# Editing a nanobody against PTS fructose transporter subunit IIB

The target is PTS fructose transporter subunit IIB, from the Terrabacteria group.

Target sequence: MKIVAITSCATGIAHTYMAAEAIKKICKQKGHECKVEMQGALGIEDKLKDVDIKEADIIVFANDVGISKIERFDAYKDKIRKLTPHAVIQNPSIIFEE

Starting nanobody, numbered sequentially along the chain: EVQLVESGGGVVQPGGSLRLSCAASGFTSGLPFIYWYRQAAGIERELIAAILLGGRIKYVDSVKGRFTISRDNSENTMYLQMNSLRAEDTGLYYCATELVGPDGESTFYWGQGTLVTVSS

Predicted structure:
């Protein structure tokens, strides 16, 4: 499968990056392709391209705050999993649950 | 209890350099997140440089190419090398770390700051 994600947290800096690492790690362990855009205190990193979003089987929003440029996902709402950075850090396998 | 102590601040002319140090103690598992903040008069603290999970290093644009964050794990010391200093770099510089507990809650630990004055 191909997984794309956005991580972003309201407080602290660490949760954005820990959630991204947790998602990348579980995807690698299960043999899935994975790209994670981090919208953190130091700006947007590893920004998803339109083709990445179009080809994704699962789109993960691991966020406590609003996502920049969320309109990129308007055509793909049926693939979106709305989670929090904390939940993904605690149990990253929840990204695969309906 | 995590304790952070900054040193190395002082008065320097524009174009000059300073190296700030941050001595860390009181932790049991290492410090995966190391931050430098600065605070100019009348402004809130701003994050300027970070060592992040996996050793990833990031800077805000205003210091990129001029400042270098690093650490020496054998002595639990973090550094900020500041080159090509400008008057707008004047402020109180804080090192900080963020620890995330088993419940996922984060706690920040701060030093007391070291003053950097860039003045002709």
């Amino acid at each position: 499968m191909k997984i794309v994600a956005i991580t972003s947290c309201a407080t602290g800096i660490a949760h954005t990056y820990m959630a991204a690492e947790a998602i990348k790690k579980i995807c690698k362990q299960k043999g899935h392709e994975c790209k994670v855009e981090m919208q953190g205190a130091l700006g947007i990193e590893d920004k998803l391209k339109d083709v990445d979003i179009k080809e994704a089987d699962i789109i993960v929003f691991a966020n406590d705050v609003g996502i920049s440029k969320i309109e990129r996902f308007d055509a793909y709402k049926d693939k979106i999993r709305k989670l929090t950075p904390h939940a993904v850090i605690q149990n990253p396998s929840i990204i695969f649950e309906e | 209890e995590v304790q952070l102590v900054e040193s190395g601040g002082g008065v320097v002319q524009p174009g000059g350099s300073l190296r700030l140090s941050c001595a860390a103690s009181g932790f049991t598992s290492g410090l995966p997140f190391i931050y430098w903040y600065r605070q100019a008069a009348g402004i809130e603290r701003e994050l300027i440089a970070a060592i992040l999970l996996g050793g990833r290093i990031k800077y805000v644009d205003s210091v990129k190419g001029r400042f270098t964050i690093s650490r020496d794990n054998s002595e639990n010391t973090m550094y900020l090398q500041m080159n090509s200093l400008r008057a707008e770099d004047t402020g109180l510089y804080y090192c900080a770390t963020e620890l995330v507990g088993p419940d996922g809650e984060s706690t920040f630990y701060w030093g007391q700051g070291t003053l950097v004055t860039v003045s002709s």

All structures and binding effects here come from computation, not measurement.

## F33R, Y35F and D103N

Would these edits hurt how the nanobody sticks to the target?

Prediction: Yes, badly. Binder F33 originally rests on target A14 and M18, binder Y35 on target I13, and binder D103 makes a backbone hydrogen bond to target H86. The mutant has no reliable pose. Putting a charge against that nonpolar patch is a plausible cause, though no edit is isolated.

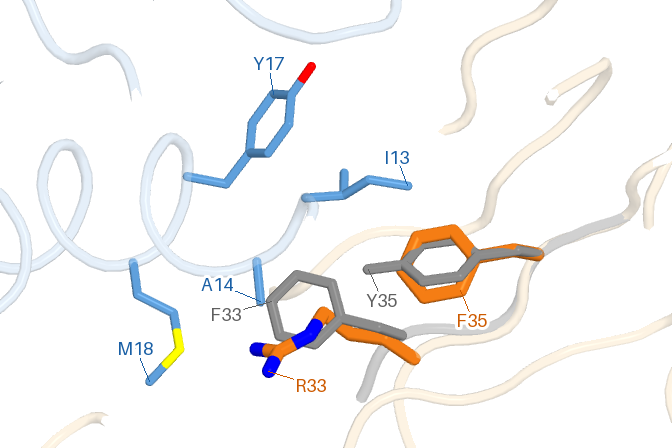
F33R and Y35F overlaid on the earlier pose, with old side chains gray, new ones orange, and target I13, A14, Y17 and M18 blue. Throughout, dashed lines are the polar contacts of just the one model drawn; the discussion ignores those that don't recur across predictions.

## L52G and G104Y

Does this pair improve binding?

Prediction: No, it makes binding worse. Glycine removes the side chain that lay against target Y17, while tyrosine adds bulk where the binder backbone bonds to target H15. The mutant cannot be placed confidently, so either could be responsible.

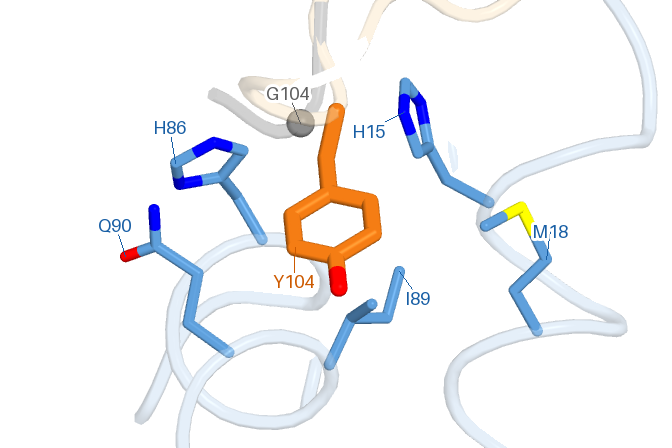
G104Y beside target H15, H86, I89 and Q90.

## R56N and D103T

Is this mutant worse at binding than the running best?

Prediction: Yes, worse. Binder R56, in CDR2, forms salt bridges with target E45 and D46, which neutral asparagine cannot replace. That may explain the loss, but the pose is uncertain and D103T could also matter.

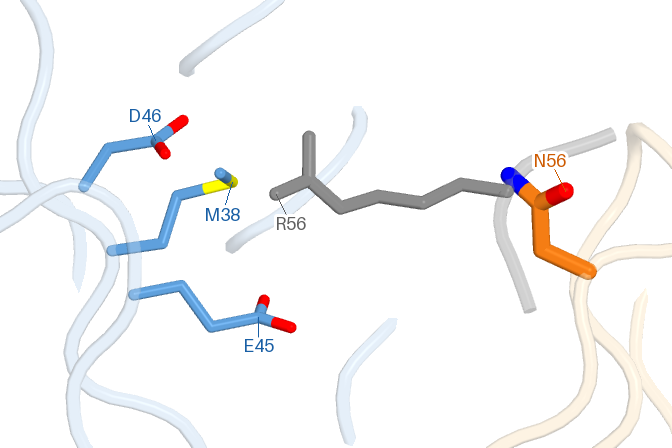
R56N beside target M38, E45 and D46.

## R56N and V100L

If these were the only differences from the running best, would binding stay the same?

Prediction: No, it would decrease. The arginine's charge goes again, and leucine may crowd the spot where binder V100 meets target H15 and M18. No dependable structure emerges to check either idea.

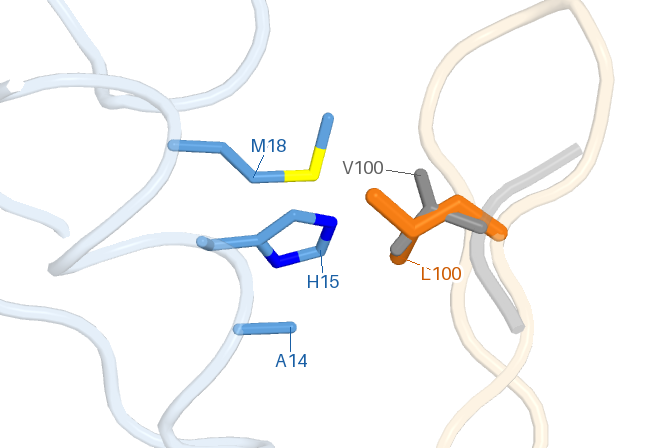
V100L beside target A14, H15 and M18.

## G54D, K58M and G104L

What happens to binding with these edits?

Prediction: Binding increases. In CDR3, L104 keeps the backbone hydrogen bond to target H15 and adds packing against H86, I89 and Q90. Binder M58 retains lysine's contacts with target L42 and E45 and also reaches I13. Binder D54 newly touches target Y17, though near the like-charged E21.

The added packing probably outweighs the contacts lost by binder L53 and D103. This mutant becomes the running best.

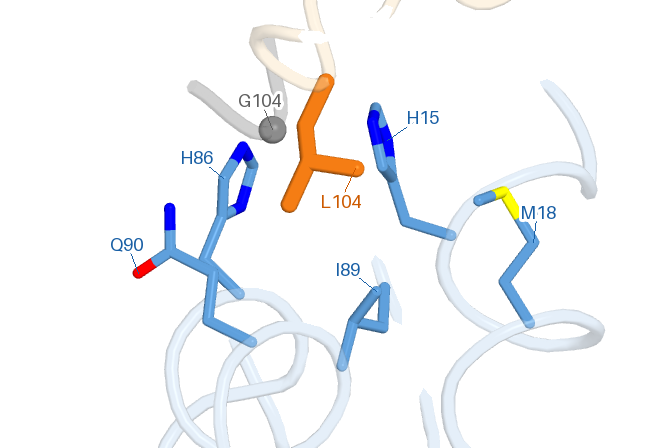
G104L beside target H15, H86, I89 and Q90.

## D54F, E98M and S106L

Would these edits weaken the nanobody's hold?

Prediction: Yes, greatly. Binder position 54 trades target Y17 for E21, position 98 adds target I13 to A14, and position 106 goes from grazing target H15 to resting on A14 and H15. These contacts don't explain so large a loss.

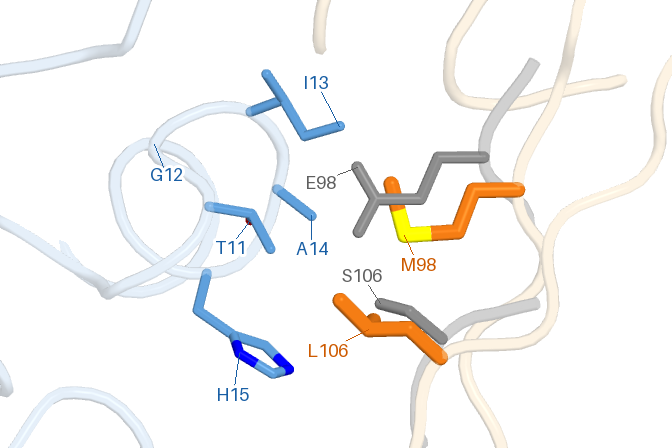
E98M and S106L beside target I13, A14 and H15.

## L52T and E105R

Do these edits improve binding?

Prediction: Yes. The smaller T52 gives up target I13 but stays against Y17, while binder R105, like the glutamate before it, makes no lasting contact. Binder R56 now reaches target Y17 and binder K64 pairs with target E45, although binder M58 leaves target L42. Threonine may let its neighbors settle, or the added positive charge may suit the target's acidic patch. Both edits carry forward.

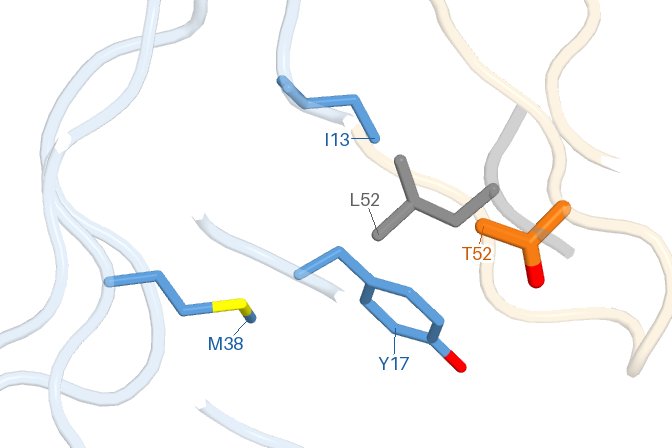
L52T beside target I13, Y17 and M38.

## R56I and M58H

Is this mutant a poorer binder than the running best?

Prediction: Yes, far poorer. Binder I56 only brushes target E21, losing arginine's packing on Y17 and salt bridges to E45 and D46. Binder H58 leaves target I13, touches Y17 and M38, and hydrogen bonds to E45. Binder K64 also loses its salt bridge. New hydrogen bonds, here and elsewhere, apparently cannot make up for the lost charge pairing.

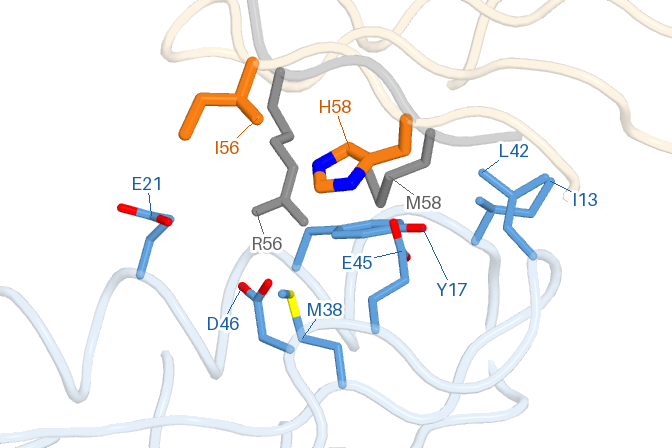
R56I and M58H beside target Y17, M38, E45 and D46.

## R56Y and L104Q

With only these changes, would binding remain the same?

Prediction: No, it would fall sharply. There is no trustworthy pose, but tyrosine lacks the charge to pair with target E45 and D46, and polar glutamine may suit target I89 less well than leucine does.

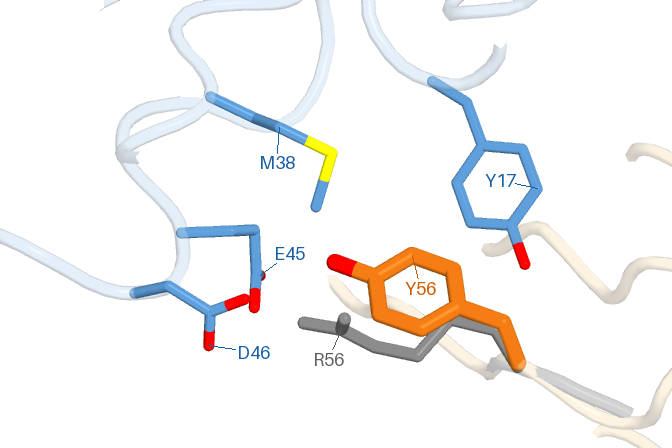
R56Y overlaid on the earlier pose, beside target Y17, E45 and D46.

## R56Y and V100T

How does binding respond to this pair?

Prediction: It drops steeply, again without a clear pose. Threonine puts a hydroxyl where binder V100 touches the nonpolar target M18. Sharing R56Y with the previous mutant makes the missing arginine the likelier cause, without proving it.

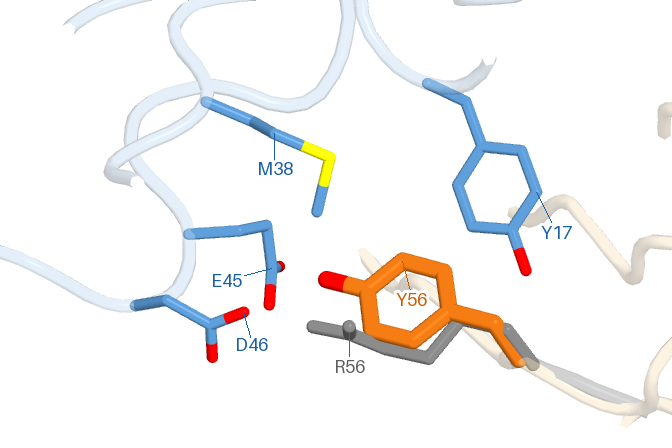
R56Y overlaid on the earlier pose, with target Y17, M38, E45 and D46.

## L53P and L104I

Would these edits hurt binding?

Prediction: No, they should help. Binder I104 keeps leucine's backbone bond to target H15 and its packing on H86, I89 and Q90. Binder position 53 has no steady contact before or after, but neighboring D54 gains packing against target Y17. Proline may stiffen CDR2 favorably, or isoleucine may fit better. This is the new running best.

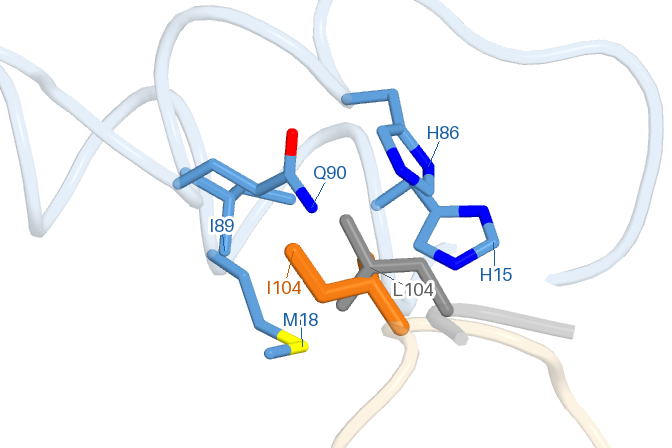
L104I beside target H15, H86, I89 and Q90.

## M58R and I104L

Does this combination strengthen binding?

Prediction: No, it weakens it. Binder R58 swaps target I13 for L42 and forms a salt bridge with E45, but binder R56 and K64 lose theirs. The new arginine seems to compete for an acidic patch that is already served. Binder L104 keeps isoleucine's partners, though it may still contribute.

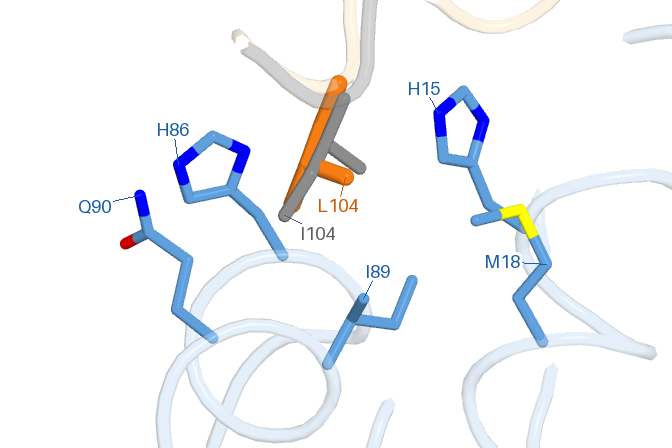
I104L beside target H15, H86, I89 and Q90.

## S29F, R56A and M58R

Does this mutant bind less well than the running best?

Prediction: Yes, less well. Binder A56 still touches target Y17 but cannot pair with E45 or D46. Binder R58 moves from target I13 to M38 and bridges to E45, while binder K64 loses that bridge. Position 29 stays out of contact. Relocating the arginine appears not to replace it.

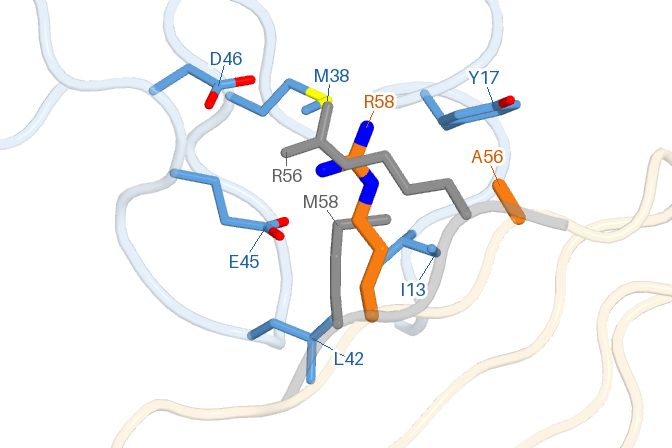
R56A and M58R beside target Y17, M38, E45 and D46.

## Y35F and A50W

Would binding be unchanged by just these edits?

Prediction: No, it would be much weaker. Phenylalanine lacks the hydroxyl that lets binder Y35 bond to the backbone of target I13. Binder A50 also sits against I13, where tryptophan probably has no room. With no convincing pose, both remain inferences.

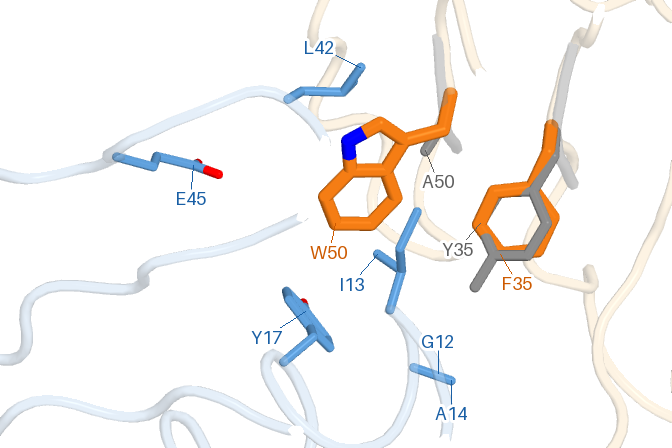
Y35F and A50W beside target G12, I13 and A14.

## F33V and F108N

What do these substitutions do to binding?

Prediction: Binding decreases greatly. Binder F33 spans target I13, A14, Y17 and M18, whereas binder F108 only skims target T11 and G12. Losing the ring at 33 looks costlier, although the mutant's placement is unresolved.

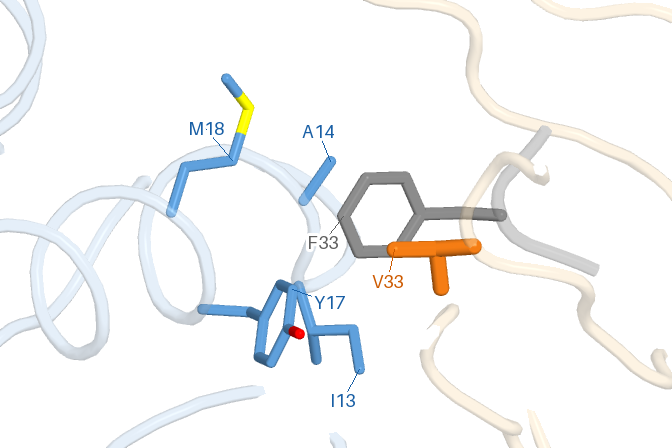
F33V beside target I13, A14, Y17 and M18.

## F33V and I104L

Would this pair loosen the nanobody's grip?

Prediction: Yes, severely. Binder V33 keeps target I13 and A14 but falls short of Y17 and M18. Binder R56 also loses target Y17 and its bridge to E45. Contacts at binder position 104 are unchanged, again pointing toward the missing ring.

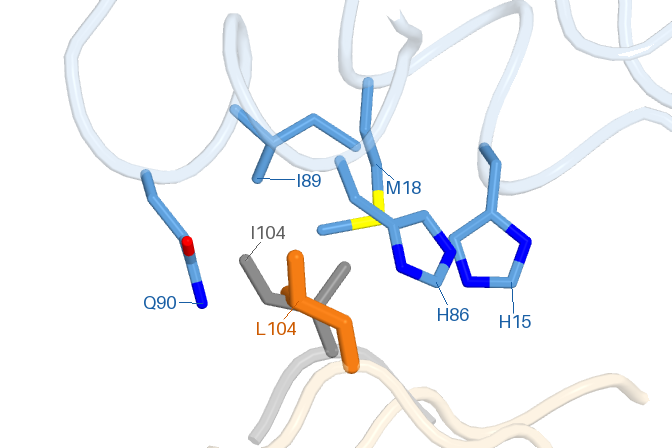
I104L with target H15, M18, H86, I89 and Q90.

## T52V, M58R and I104L

Do these edits improve binding?

Prediction: No, they make it far worse. Binder V52 still meets target Y17, binder R58 again trades target I13 for L42 and bridges to E45, and L104 keeps its partners. Binder A50, D54 and K64 lose contacts. M58R with I104L alone costs less, suggesting that threonine's hydroxyl matters in this setting, since valine is similar in shape.

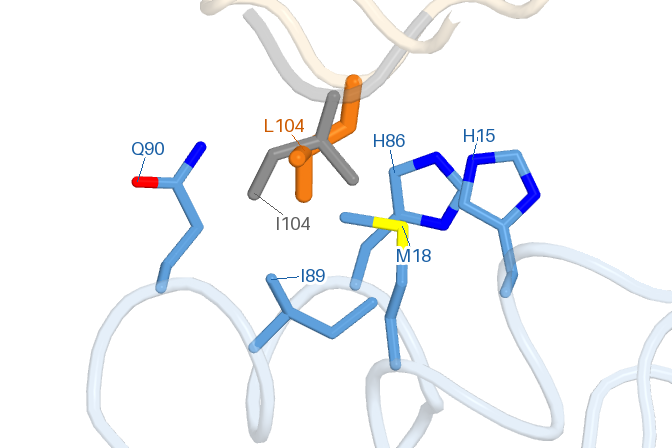
I104L near target H15, H86, I89 and Q90.

## What this target wants

The best design carries L52T, L53P, G54D, K58M, G104I and E105R. It is predicted to bind far better than the start, with a confidently modelled interface.

Final sequence: EVQLVESGGGVVQPGGSLRLSCAASGFTSGLPFIYWYRQAAGIERELIAAITPDGRIMYVDSVKGRFTISRDNSENTMYLQMNSLRAEDTGLYYCATELVGPDIRSTFYWGQGTLVTVSS

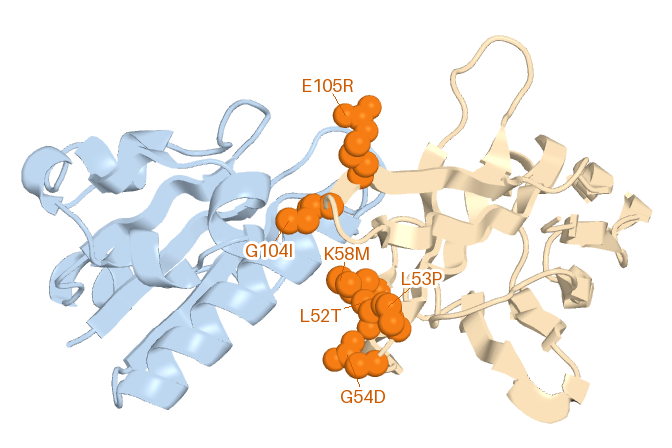
The final complex, with the target pale blue, the binder pale orange and side chains changed from the start as orange spheres.

The predictions favor close packing over target G12 to M18: an aromatic ring at binder position 33, a hydrogen-bonding tyrosine at 35, a small residue at 50, threonine at 52 and valine at 100. For target E45 and D46, they favor positive charges at binder 56 and 64, with uncharged methionine at 58. Against target H86, I89 and Q90, they favor a branched hydrophobic residue at binder 104, with its backbone bonded to target H15. Binder P53, D54 and R105 accompany predicted gains, but their separate contributions are unknown.

The predictions argue against replacing binder R56, shrinking or charging F33, adding arginine at 58, or combining bulk at 50 with loss of the Y35 hydroxyl. Extra hydrophobic contact alone does not ensure a predicted gain.